Nanobody design against a Myxococcota HNH endonuclease

A tryptophan in a loop of the target, an HNH endonuclease from Myxococcota, is the most distinctive residue of the site examined here. Around it lie a methionine, several glutamates and a second loop. All structures and binding effects described are computational estimates that still await experimental testing.

Target sequence: MSSRTRWLVLAVVATDTTFVRARYGDHEAFIGKCLHCGARLVVGLDGEPVSRATIEHVLPRAHGGTDALENLALACARCNSEKGVRHDSKPRFDGRLAEVVESLAKRRMERWAEPPESLREAHARYLARREPPKKRR

Starting nanobody: QVQLQESGGGLVQAGGSLRLSCAASGSTFSKFPLGWYRQAPGKLRELVAAINASGFTSYADSVKGRFTISRDNAKNTVYLQMNSLKAEDTAVYYCNARQRSGGENENYWGQGTQVTVSS

Co-folded model of the target and the binder:
């Protein structure tokens, strides 16, 4: 389940070379691959996931992962569910999780594309809003 | 158009060190994600190390702690410092740069440099 805005999905798409703009039915979409299993993912040009793809962290937040784009990826619903149960909820960072994270990080960097400047600026503003603004109000 | 030229390969004893360099000609090298790949005879080309424009790095498990990728944008050069070399590091090493424009991906490869580790 993505709690992110559609532009964050588009930022991941823009920085992942497996995602290409291609025809999908009567429309165009971004078509790419799950970071875990390589299954095809379809994202609308507006950032709405068609194939129930979700944003996930390569290094889980519970273990110090950040919202840097290098640490974000798209995964299919099955892989995201399996990672959450097997790894993200573990109380400590063990050797098995370390191997998974390192493999995913390598794969993310193999697919890495630099975002255009406007996307960098939007992501920086997104990170600034990760401060808990609700407590300030 | 980016042209990549690797250098620094050669024959080295196990436990030794080498520093590979990859010089680029063309525009905007500082904006490219860069990597070092290697291919041993009969094996698929594999990522060894990668560095993006923001300086984030990633390494293959087999080289982590021994190899260091770095970039010098002023010289349009990417480096691979290889320490504690092992026989299994013997391969042709390739420099790679990627560019994404208009949703299309382009890959630029060097011609490769041979690294041979003797026991």
């Amino acid at each position: 389940m993505s709690s992110r805005t559609r532009w964050l999905v588009l930022a991941v798409v823009a920085t992942d070379t497996t995602f290409v703009r291609a025809r999908y039915g009567d429309h165009e979409a971004f078509i790419g691959k799950c970071l875990h299993c390589g299954a095809r993912l379809v994202v609308g040009l507006d950032g709405e996931p068609v194939s129930r793809a979700t944003i996930e962290h390569v290094l889980p937040r519970a273990h110090g992962g950040t919202d840097a784009l290098e640490n974000l990826a798209l995964a299919c619903a099955r892989c995201n569910s399996e990672k959450g149960v097997r790894h993200d909820s573990k109380p400590r960072f063990d050797g098995r999780l370390a191997e998974v994270v390192e493999s995913l990080a390598k794969r993310r960097m193999e697919r890495w594309a630099e975002p255009p400047e406007s996307l960098r600026e939007a992501h920086a503003r997104y990170l600034a809003r990760r401060e808990p603004p609700k407590k300030r109000r | 158009q980016v042209q990549l030229q690797e250098s620094g390969g050669g024959l080295v004893q196990a436990g030794g060190s080498l520093r590979l360099s990859c010089a680029a000609s063309g525009s905007t090298f500082s904006k490219f994600p860069l990597g070092w790949y290697r291919q041993a005879p009969g094996k698929l080309r594999e990522l060894v190390a990668a560095i993006n424009a923001s300086g984030f790095t990633s390494y293959a498990d087999s080289v982590k702690g021994r190899f260091t990728i770095s970039r010098d944008n002023a010289k349009n050069t990417v480096y691979l410092q290889m320490n504690s070399l092992k026989a299994e590091d013997t391969a042709v090493y390739y420099c790679n740069a990627r560019q994404r424009s208009g949703g299309e991906n382009e890959n630029y490869w060097g011609q490769g440099t041979q690294v041979t580790v003797s026991s």

Numbering runs sequentially along each chain rather than following an antibody scheme. At the start, the binder's P33 (CDR1) and N52 (CDR2) rest against that tryptophan, W112, while its CDR3 residues R98, R100 and N105 hydrogen-bond to the target's backbone. Each step applies swaps to the incumbent, the best design so far, and is judged against it.

Step 1. F32L+G103F ranks higher than the starting design and becomes the incumbent. In CDR1, position 32 only grazes the target's E114 with either side chain. In CDR3, G103 hardly reaches the target's F19 and V20, whereas F103 lies against its V13, A14 and F30. Covering this hydrophobic patch is the likelier source of the gain, although the swaps are not separated.

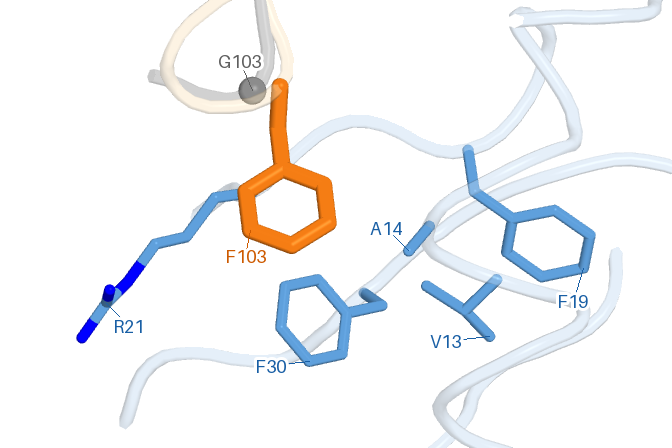
G103F beside target V13, A14, F19, R21 and F30, with the old side chain gray, the new one orange and target residues blue. Only one of the repeated predictions is pictured each time, with dashes for its possible hydrogen bonds; the discussion ignores those that don't recur across predictions.

Step 2. With R100L+F103G, both in CDR3, the design scores far below the incumbent and is discarded. No reliable binding arrangement emerges. The binder's R100 hydrogen-bonds to the backbone of target V13, A14, D16 and F19, which a leucine side chain cannot do. Glycine also removes the ring from the hydrophobic patch, so either loss could matter.

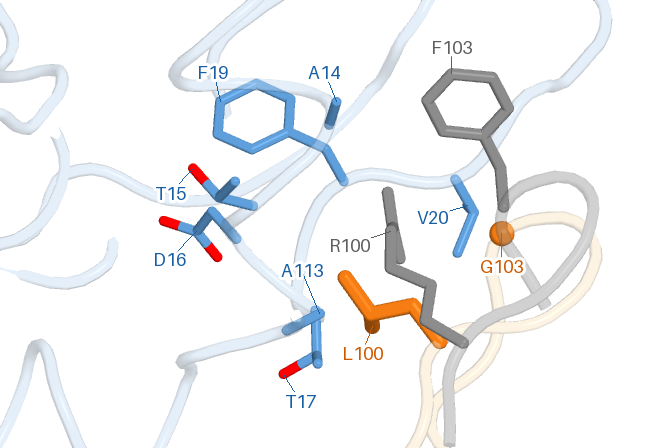
R100L+F103G overlaid on the incumbent's pose, near target A14, D16, T17 and F19.

Step 3. K31R+G102D is predicted to bind more tightly, and both swaps are kept. In CDR1, K31 merely brushes the target's E114, while R31 forms a salt bridge with its E117, despite the like charge of target R120 nearby. In CDR3, position 102 goes from no stable contact to a salt bridge with target R21. The binder's S54 also gains a hydrogen bond to target E70, though A50 and N52 lose some packing. Either new charge pair could explain the improvement.

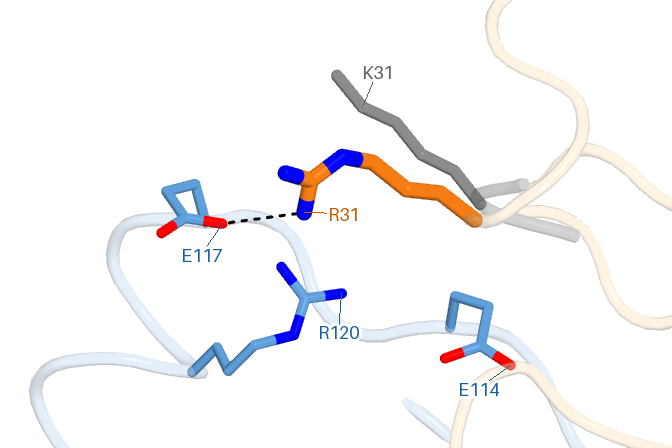
K31R with target E114, E117 and R120.

Step 4. F56D+R98H ranks far worse, leaving the incumbent in place. The variant has no dependable pose. In CDR2, F56 lies against the target's E70 and M109, so aspartate would trade a nonpolar surface for a negative charge beside a glutamate. Histidine is probably too short to reproduce the bonds from R98 to the backbone of target E110 and W112.

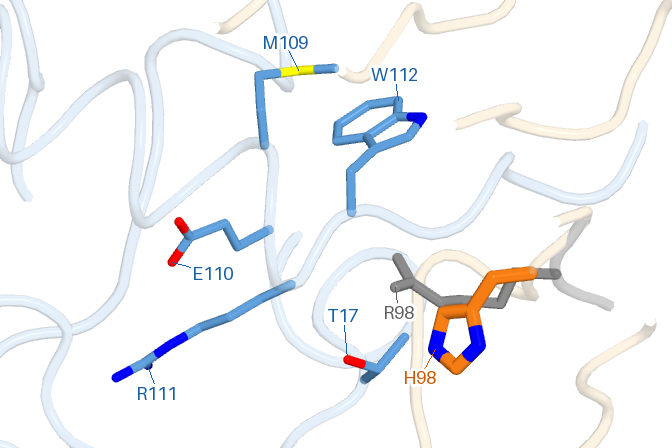
R98H overlaid on the incumbent's pose, near target T17, E110 and W112.

Step 5. The pair R31K+R100L scores far below the incumbent and is rejected. Again the complex cannot be modelled with confidence. Lysine at binder position 31 is compatible with a defined pose in earlier designs, so suspicion falls on R100L. This time the binder's F103 is present, and it apparently cannot compensate for the missing backbone hydrogen bonds.

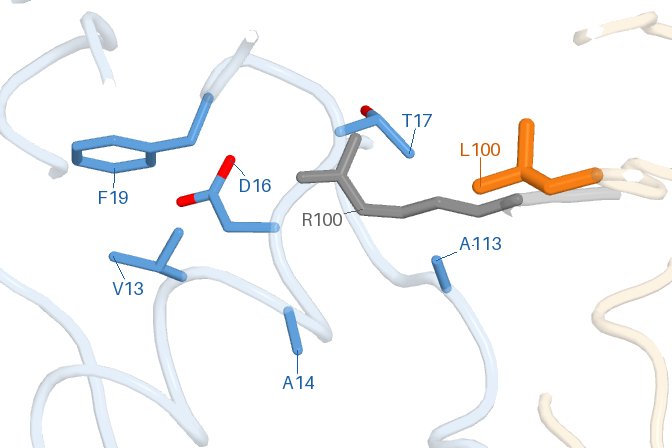
R100L overlaid on the incumbent's pose, near target V13, A14, D16 and F19.

Step 6. R31H+N52Y is predicted to bind much more weakly and is dropped. H31 gives up the salt bridge to target E117 and only skims E114. Y52 still contacts the target's M109 and W112, but exchanges the hydrogen bond to E70 for one to the M109 backbone. The binder's P33 and S58 lose their packing on W112 and M109 respectively, suggesting that the larger ring displaces its neighbours.

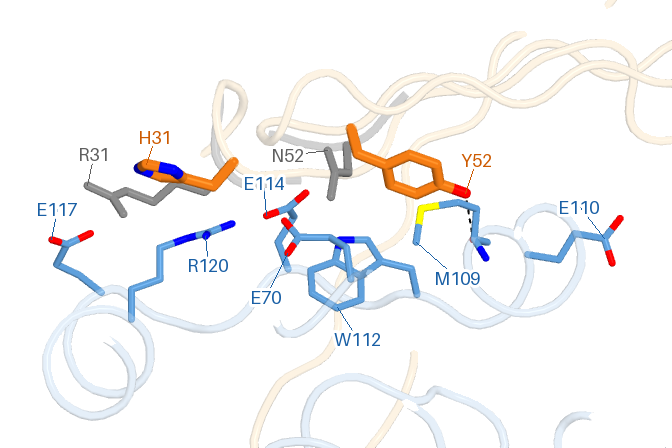
R31H+N52Y with target E70, M109, W112, E117 and R120.

Step 7. Combining R98L+N105H in CDR3 gives a design that ranks far lower and is set aside. Its placement on the target is uncertain. In the incumbent, both residues touch target T17, with N105 bonding to its backbone and R98 to that of E110 and W112. Leucine offers no side-chain donor and histidine has a different geometry from asparagine, so both links may be disturbed.

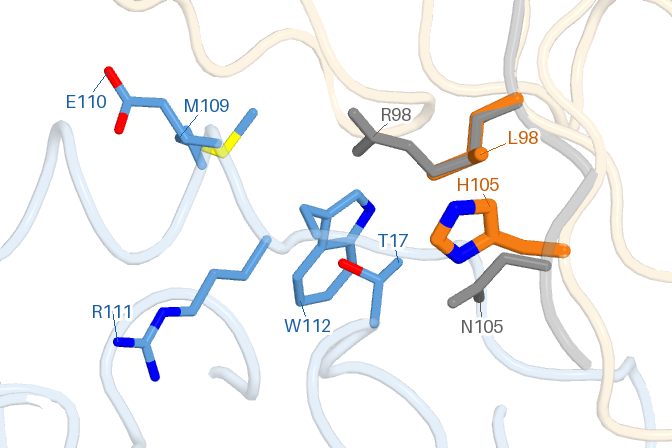
R98L+N105H overlaid on the incumbent's pose, near target T17, E110 and W112.

Step 8. For R31K+A53P, predicted binding is much weaker, and the incumbent stands. No trustworthy pose is found. In CDR2, A53 sits against the target's E114 and hydrogen-bonds to it through the binder's backbone. Proline lacks an amide hydrogen and restricts loop shape, making it a more plausible cause than the return to lysine.

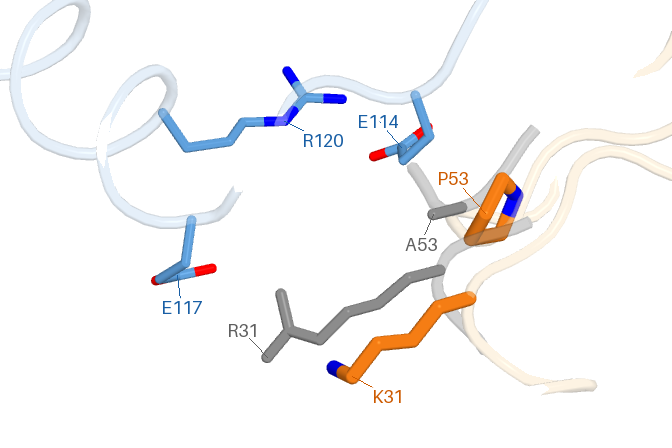
R31K+A53P with target E114, E117 and R120.

Step 9. R31K+F103G ranks lower and is not retained. K31 lacks the bridge to target E117, G103 leaves the patch of V13, A14 and F30 uncovered, and the binder's S54 loses its bond to E70. Yet a pose survives and the decline is smaller than in steps 2, 5 and 8, which points further to R100L and A53P as the more damaging swaps there.

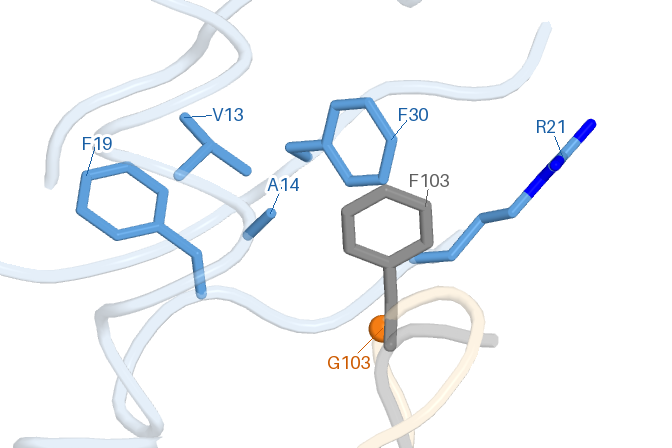
F103G with target V13, A14, F19, R21 and F30.

Step 10. N52Y+S54N, both in CDR2, scores far below the incumbent and goes no further. Both hydrogen bonds to target E70 disappear as the binder shifts. Y52 now rests on the target's M109 and E110, and N54 on M109. Binder R31 gains contact with E114, but P33 leaves W112 and E114, and A53 loses its backbone bond. As in step 6, tyrosine seems too bulky here.

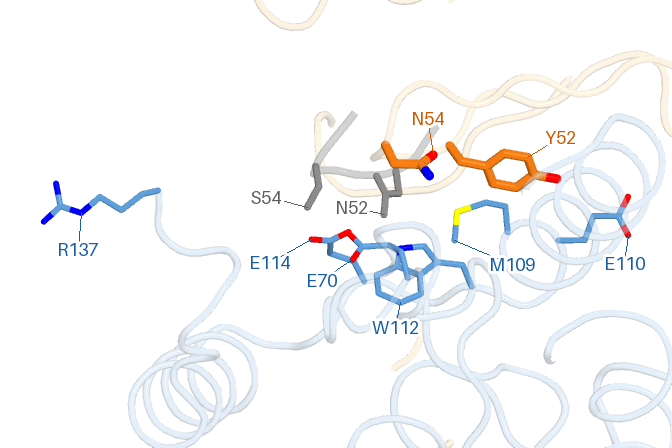
N52Y+S54N with target E70, M109, E110, W112 and E114.

Step 11. S54L+S58R ranks far worse, so the incumbent continues. This CDR2 variant yields no credible docking arrangement. Leucine cannot replace the hydrogen bond from S54 to target E70, and arginine puts a long, charged chain where the small S58 meets target M109. Their separate effects are unknown.

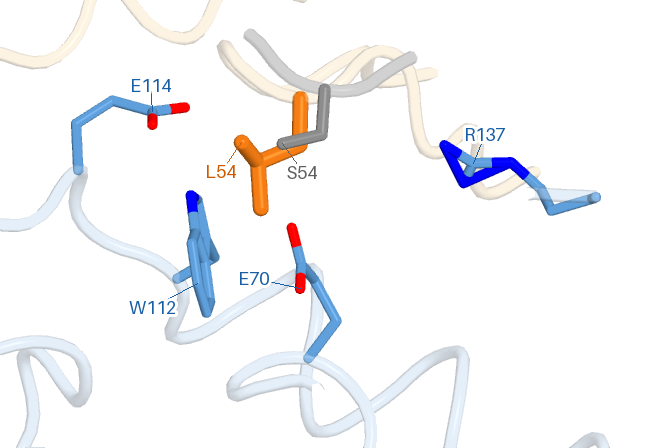
S54L overlaid on the incumbent's pose, near target E70, W112 and E114.

Step 12. L32F+R98T is predicted to bind more weakly, and neither swap is kept. Position 32 remains at the fringe of target E114. T98 scarcely reaches target T17 and lacks arginine's bonds to the backbone of E110 and W112, the likelier reason for the decline. A pose persists, however, so losing R98 need not by itself explain the larger falls in steps 4 and 7.

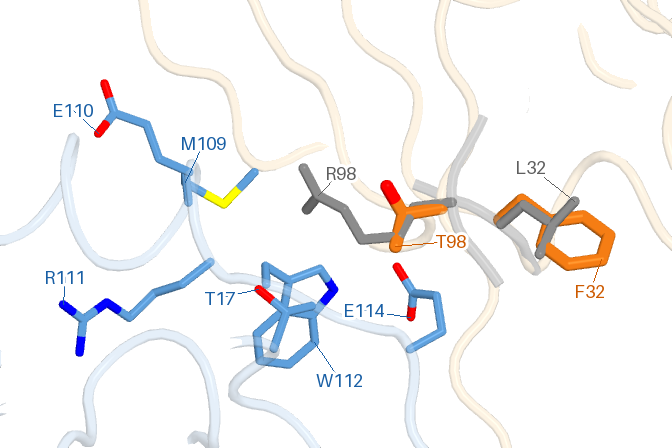
L32F+R98T with target T17, E110, W112 and E114.

Step 13. P33K+S58A scores above the incumbent and replaces it. K33 gives up proline's contact with target E114, but stays on W112 and adds a hydrogen bond to the M109 backbone. A58 keeps serine's contact with M109 and also meets target K106, while the binder's R98 gains packing on A113. A longer reach at 33 or a less polar surface at 58 could be responsible.

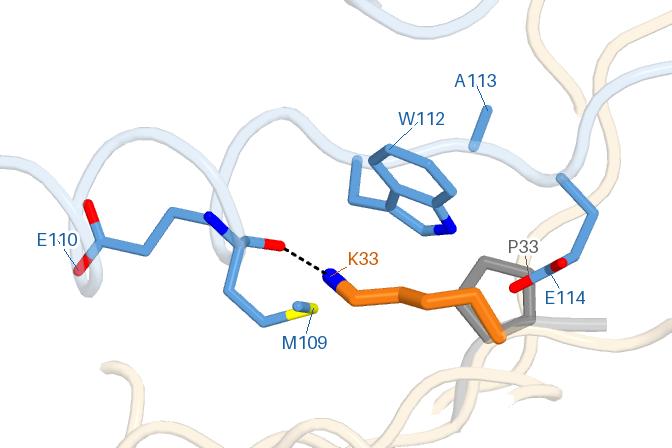
P33K with target M109, W112 and E114.

Step 14. With K33F+F56L the design ranks higher and takes over as incumbent. F33 gives up lysine's hydrogen bond and lies against both M109 and W112 of the target, whose methionine and indole side chains suit an aromatic partner. That bond therefore appears dispensable. L56 preserves phenylalanine's contacts with target E70 and M109, so its contribution is unclear. The binder's K64 and R98 lose packing on E102 and A113 respectively.

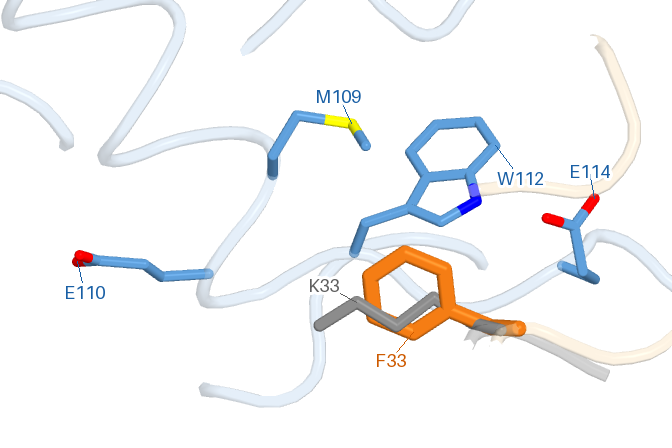
K33F with target M109, E110, W112 and E114.

Step 15. F33P+F103M ranks lower, and the incumbent is unchanged. P33 returns to the target's W112 and E114, losing contact with M109. M103 touches the same hydrophobic patch as phenylalanine, so the contacts reveal no penalty there. The binder's R98 gains a bond to the M109 backbone, but S54 loses its bond to E70 and framework D61 its salt bridge with target K106. Reduced coverage of M109 is a plausible, unisolated cause.

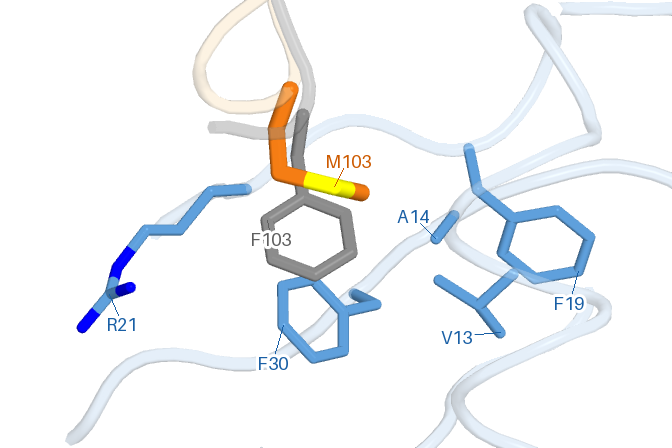
F103M with target V13, A14, F19, R21 and F30.

The best design overall comes from step 14 and differs from the start by K31R+F32L+P33F+F56L+S58A+G102D+G103F. It ranks far higher than the starting nanobody, and its interface is modelled with confidence.

Final sequence: QVQLQESGGGLVQAGGSLRLSCAASGSTFSRLFLGWYRQAPGKLRELVAAINASGLTAYADSVKGRFTISRDNAKNTVYLQMNSLKAEDTAVYYCNARQRSDFENENYWGQGTQVTVSS

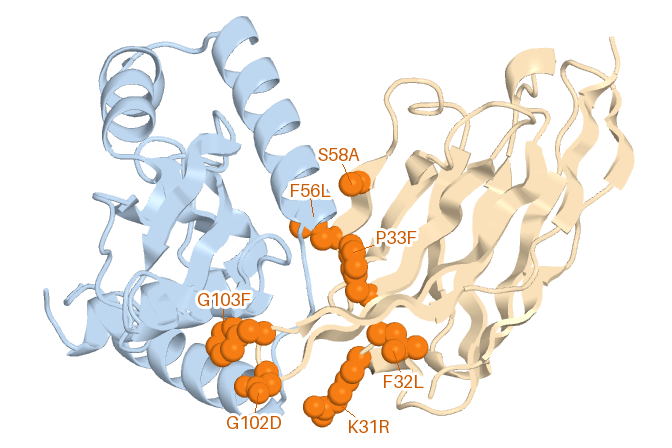
The final complex, with the target pale blue, the binder pale orange and side chains that differ from the start as orange spheres.

Because the swaps come in pairs, the preferences of this target are inferences. The predictions favor a binder that covers two nonpolar surfaces: phenylalanine at 33 against target M109 and W112, supported by leucine at 56 and alanine at 58, and a large hydrophobic residue at 103, phenylalanine in the best design, against target V13, A14 and F30.

They also favor hydrogen bonds to the target's backbone from the binder's R100, R98 and N105, with the evidence strongest for R100. In CDR2, the small polar N52 and S54 suit target E70, and A53 preserves the backbone bond to E114. Complementary charges pair the binder's D102, D61 and K64 with target R21, K106 and E102 respectively. Arginine at 31 is retained, although its bridge to target E117 is absent from the final model.

The changes to avoid, on these predictions, are shortening the arginines at binder positions 98 and 100, stripping the side chain from 103, and placing tyrosine at 52 or proline at 53. Aspartate at 56, leucine or asparagine at 54 and arginine at 58 are also suspect, though each appears only alongside another potentially disruptive swap.